Designing a nanobody against a halobacterial PAS sensor histidine kinase

The target is a PAS sensor histidine kinase from Halobacteria, possibly just one domain of it. The site spans a strand surface, the loops beside it and a nearby helix.

Target sequence: MEYDEIVSEIRDEDTFGWVLDHYPECIMITAGPAHDRPDEEILFVNKYFEQMTGYSKEDALGETPELLQGEETSEHVIDELTQKLSENNHFVGETTNYRKNGEPYTVRWSIDPIEPSADSGVTHWISVQRDISDDGLTNGFL

Starting nanobody: DVQLVESGGGLVQPGGSLRLSCAASESSMIELIVAWYRQGPGEQRELVAVIMPQIMRKYADSVKGRFTISRDNAKNMVYLLMSNLRPEDTAVYYCNRLKKSPWGQGTQVTVSS

This is the structural model for those sequences.
């Protein structure tokens, strides 16, 4: 199945299409453990993701969110994320991510599971991300 | 695990107002995507309103200008304020994350005909 077909299926769902067409912040959708594709594979990013990170849709599709990580990315925040995702739970956190050009930025992001029916399992993760840098290199600052 | 519980439904006259409440157990509502859905008799559940992690909110066209979704992090609550209610708003209302099983029991809103 082509990535464009997968994105079209996501948009045609009554919930995803409604949100994705109308939300003007960075959105990423990844495969969940119940999906046909490998867990965490990036299935969808919107134009605000491209603007924020410098990665095009074509760069990001098929990769994982580790694409954005680097030397200053907090290991303990990633460990907390991993624990929350293993529990199919909501996560919110802040860390250092890196644009395609290598520039660091401080991201605050949330991740939520999508589980359409009682027996589907978690099929997708939806992430909403915000660059909270004040144009500076304020790592870990709020 | 996050579980959401709806309350505040009831019988109201057309043109009246009602505030539904969505409470989280065991988890913080901070930056949780929360949506209100409704299901009328013999109908499928439909999305009514969404509150995204910060302040962005989205509404179904049928309720724009009449309904307001809000979040109070200090009380760990999400609300749906419904104003100028119409008989067509009669439904069981559910608060949920964005399409996450299991669903709550919902709260019945009945607008007298």

All structures and outcomes here are computed predictions, and none has been checked by experiment. Numbering runs sequentially along each chain, without an antibody scheme. Each candidate mutates the parent, the best nanobody so far.

1. Could I33→A/K58→D cost the binder some of its grip? Prediction: yes, the grip loosens. In CDR1, I33 grazes target D112, I126 and V128, while alanine reaches only D112. In CDR2, aspartate keeps lysine's contact with target W18. Despite new contacts elsewhere, binder E31, P53 and R97 lose packing against target R108, V128 and P113, respectively. The smaller side chain at 33 may support its neighbours less well, though the charge reversal could also matter.

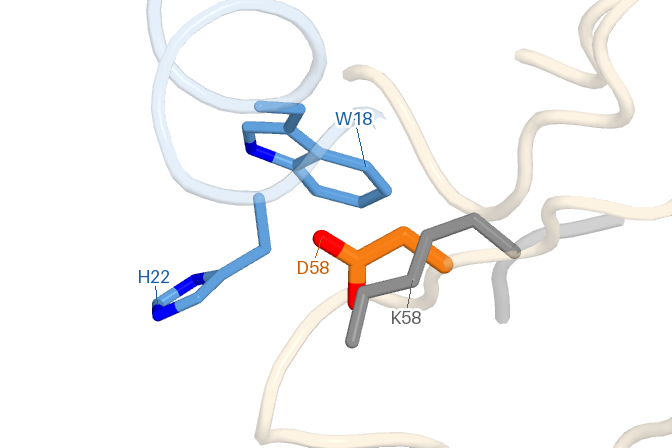
K58→D beside target W18 and H22, with the old side chain gray, the new one orange and target residues blue. These views use one predicted model apiece and draw its polar contacts as dashes; the discussion ignores those that don't recur across predictions.

2. Relative to the parent, would M56→S/K99→H raise or lower binding? Prediction: neither; it likely stays about the same. Serine in CDR2 keeps methionine's contact with target Y23 but loses P24. In CDR3, histidine retains lysine's contacts with target P116 and the E115 backbone, adds F16 and I114, and hydrogen-bonds to D12. Gain and loss may cancel, and the parent stays.

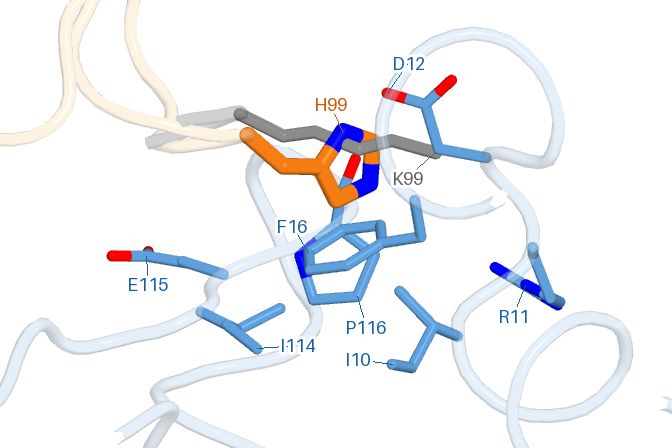
K99→H with target D12, F16, I114, E115 and P116.

3. What binding outcome is expected from R97→M/K99→H? Prediction: likely an improvement on the parent. In CDR3, methionine gives up arginine's salt bridge to target D112 but lies against D112 and P113. H99 nestles among target I10, D12, F16 and I114, hydrogen-bonding to D12. Binder V2 and S27 gain target N89, and the I33 backbone bonds to D112. Close packing may outweigh the lost charge pair, though neither mutation is tested alone. Both carry forward in the new parent.

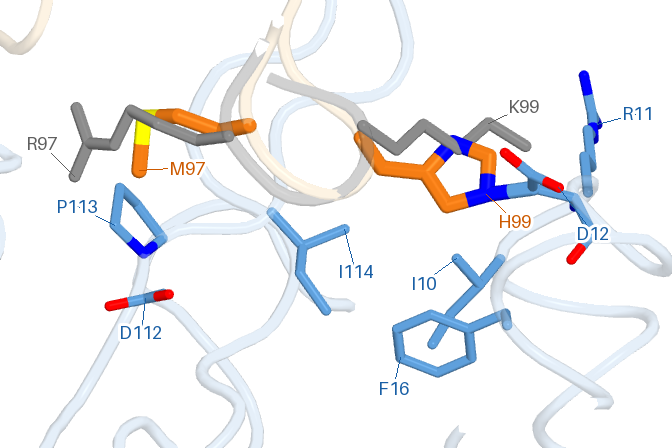
K99→H/R97→M with target I10, D12, F16, D112, P113 and I114.

4. What is the call on L32→Y/K58→N: keep, cut or indifferent? Prediction: cut; binding worsens sharply. In the parent, CDR1's L32 rests against target H90, and K58 against W18. The candidate has no reliable placement, so its contacts cannot show which mutation is responsible.

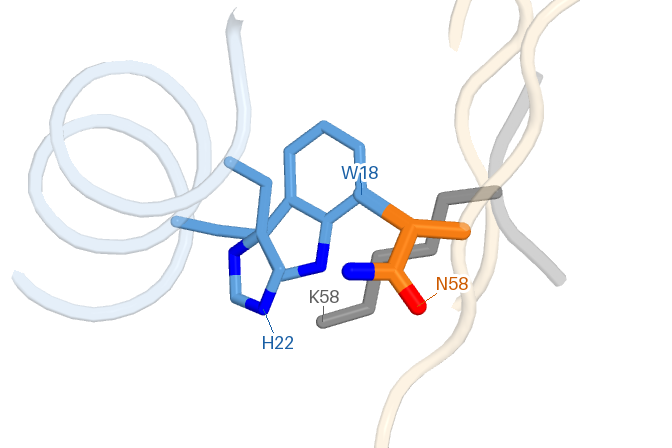
K58→N near target W18 and H22.

5. Does E31→Q/L32→F leave affinity intact? Prediction: no, it drops steeply. CDR1's E31 touches target V92 and forms a salt bridge with R108, which neutral glutamine cannot reproduce. Phenylalanine also changes the shape facing target H90. Either could matter, but no dependable binding geometry emerges.

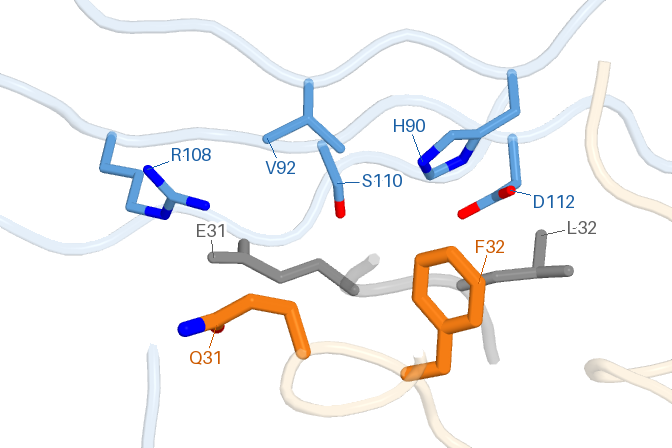
E31→Q/L32→F with target H90, V92, R108, S110 and D112.

6. Could L32→T/K100→R weaken the binder's grip? Prediction: yes, considerably. Threonine still meets target H90. In CDR3, arginine trades lysine's salt bridge with target E115 for a hydrogen bond to the N88 backbone and contact with P113. New contacts form elsewhere, but binder I33 and M97 lose their links to target D112. Keeping the positive charge appears insufficient when the side chain points elsewhere.

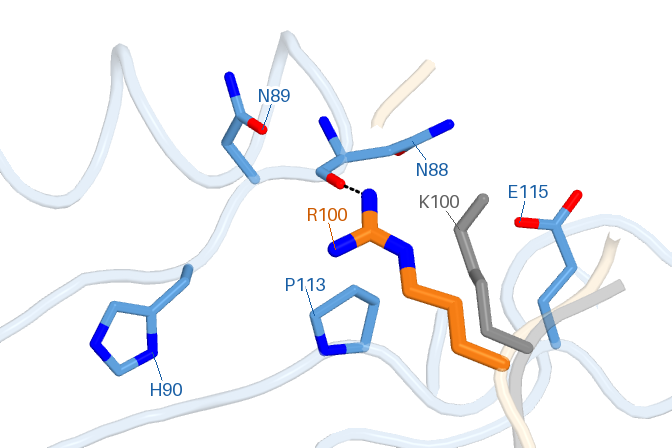
K100→R with target N88, N89, H90, P113 and E115.

7. Would L32→N/H99→W raise or lower binding relative to the parent? Prediction: lower it greatly, most likely. Asparagine makes no lasting target contact. Tryptophan touches target I114 and I126 but loses histidine's hydrogen bonds to D12 and E115. Binder S27 and I30 also lose their bonds to target N89 and H90. Both loops seem less well anchored.

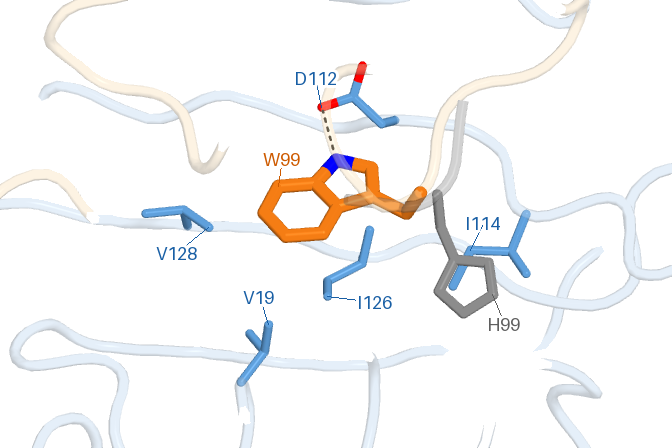
H99→W with target V19, D112, I114, I126 and V128, the old binder laid onto the new pose.

8. How is S27→G/L98→K expected to bind? Prediction: likely far worse than the parent. Glycine removes the CDR1 hydroxyl available to bond with target N89. Lysine puts a charge where CDR3's L98 meets target T15, F16 and V19, a largely nonpolar patch. That mismatch is plausible, but the candidate's position is too uncertain to confirm it.

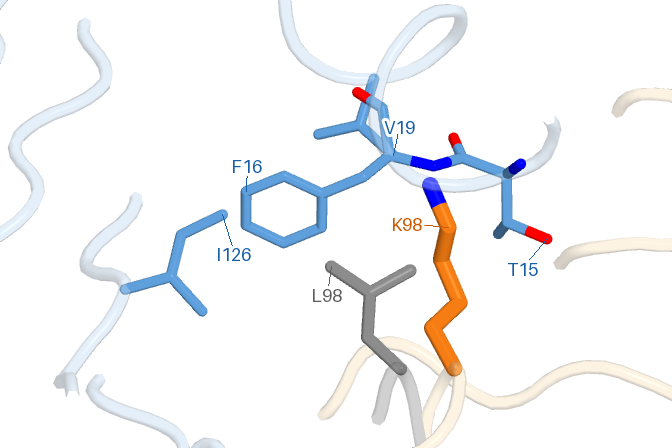
L98→K with target T15, F16, V19 and I126, the candidate laid onto the parent's pose.

9. Keep, cut or indifferent on E31→M/L32→F? Prediction: cut; binding falls markedly. Methionine could offer target V92 a nonpolar surface but cannot form the R108 salt bridge. No credible pose results. As in candidate 5, phenylalanine at 32 accompanies the lost charge, so their effects remain entangled.

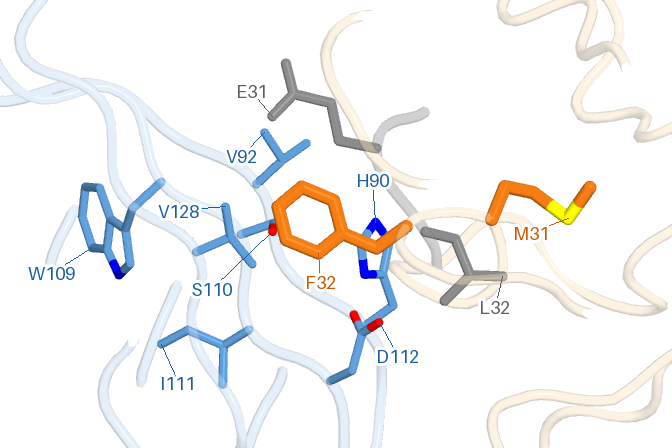
E31→M/L32→F with target H90, V92, S110 and D112, the candidate laid onto the parent's pose.

10. Does affinity survive S28→L/H99→S intact? Prediction: no, it drops heavily. CDR1's S28 only brushes target H90, and leucine adds bulk there. Serine is probably too short to span target I10, D12, F16 and I114 as histidine does. With the complex poorly defined, this remains an inference.

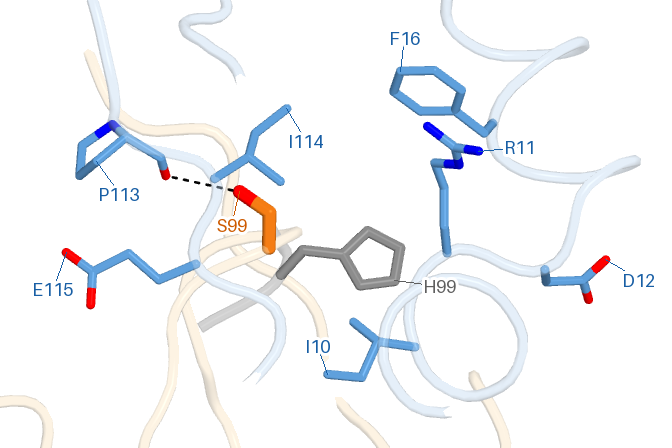
H99→S with target I10, D12, F16, I114 and E115.

11. Could M56→Q/K58→H cost the binder some grip? Prediction: no, the grip tightens. Glutamine keeps target Y23 while giving up the parent methionine's contacts with W18 and P24. Histidine stays against W18, where its ring may fit the indole better than lysine does. Binder V50 gains target T15, while H99 loses packing against D12. The contacts alone do not clearly explain the gain. Both mutations carry forward in the new parent.

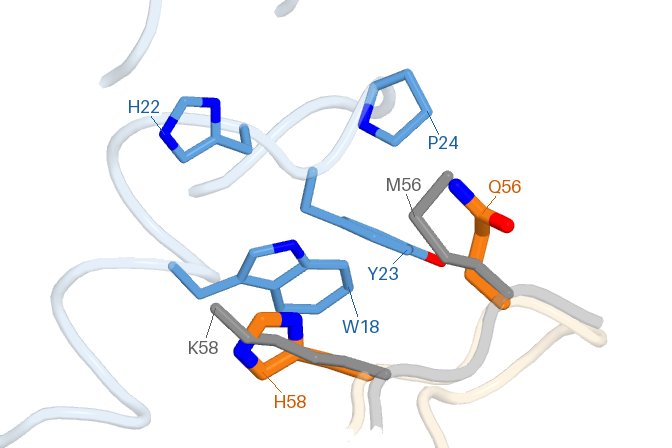
M56→Q/K58→H with target W18, H22, Y23 and P24.

12. Against this parent, would Q56→L/K100→I raise or lower binding? Prediction: lower it by a wide margin, most likely. Leucine replaces a polar side chain beside target Y23. Isoleucine cannot maintain K100's salt bridge to target E115, a plausible cost, although no trustworthy arrangement is available to inspect.

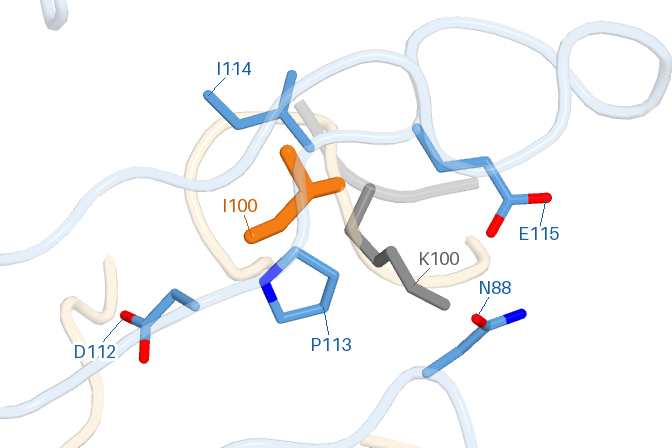
K100→I with target N88, D112, P113 and E115, the candidate laid onto the parent's pose.

13. What outcome is expected from R57→P/H58→D? Prediction: binding is likely severely impaired. CDR2's R57 has no persistent target contact, but proline could distort the backbone. Aspartate replaces the ring beside target W18 with a negative charge. The placement is unresolved, leaving either explanation open.

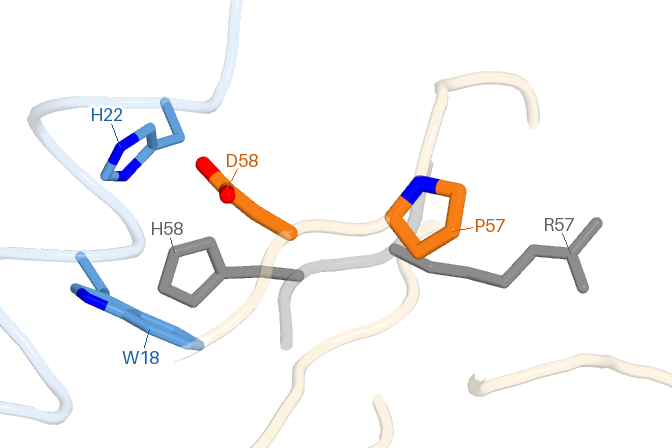
H58→D/R57→P near target W18 and H22.

14. What is the call on P53→M/K100→R? Prediction: cut; binding is much weaker. In CDR2, proline's contact with target V128 gives way to methionine's with Y23. Arginine again abandons target E115, bonding to N88 and N89 instead. The binder shifts, losing backbone bonds to target H90 and D112. The echo of candidate 6 casts suspicion on arginine without isolating it.

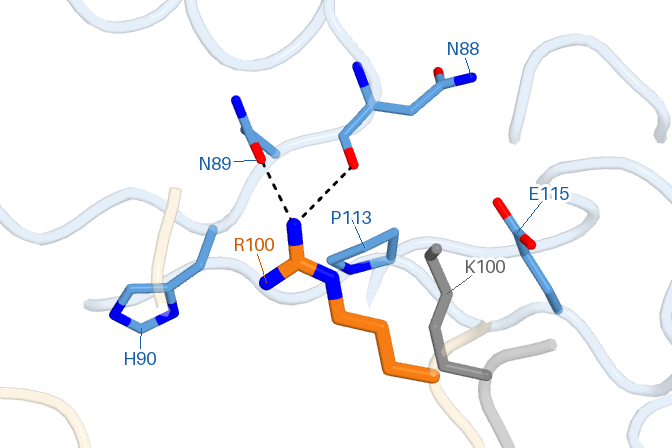
K100→R with target N88, N89, H90, P113 and E115.

15. Does E31→N/Q54→S leave affinity intact? Prediction: no, it falls substantially. Asparagine is shorter than glutamate and lacks the charge that pairs with target R108. CDR2's Q54 only skims target Y23, E25 and R130, making the lost salt bridge the likelier cause, though the candidate has no convincing pose.

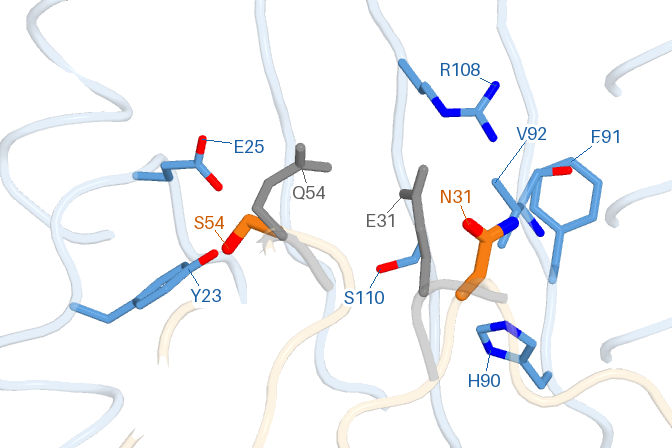
E31→N/Q54→S with target Y23, E25, V92 and R108, the candidate laid onto the parent's pose.

The best design is candidate 11, carrying M56→Q/K58→H/R97→M/K99→H. It is predicted to bind far better than the start, with moderate confidence in its interface.

Final nanobody: DVQLVESGGGLVQPGGSLRLSCAASESSMIELIVAWYRQGPGEQRELVAVIMPQIQRHYADSVKGRFTISRDNAKNMVYLLMSNLRPEDTAVYYCNMLHKSPWGQGTQVTVSS

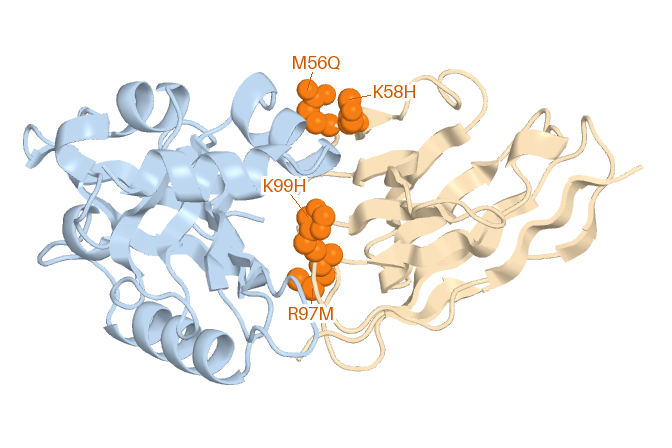
The final complex, with the target pale blue, the binder pale orange and side chains that differ from the start as orange spheres.

Because mutations come in pairs, preferences at single positions are tentative. In CDR1, the predictions favor an acidic E31 facing target R108, leucine at 32 against H90, and isoleucine at 33 near D112 and I126. In CDR2, they favor proline at 53 against target V128, glutamine at 56 beside Y23, and histidine at 58 against W18. In CDR3, they favor nonpolar M97 over target D112 and P113, and L98 against F16. They also favor histidine at 99, which in the final model touches target F16 and hydrogen-bonds to E13, and lysine at 100 paired with E115, with the binder backbone at 99 and 101 bonded to that same glutamate's backbone.

The predictions disfavor neutralizing binder position 31, putting aromatic or small polar residues at 32, aspartate or asparagine at 58, lysine at 98, tryptophan or serine at 99, and replacing K100, even with arginine.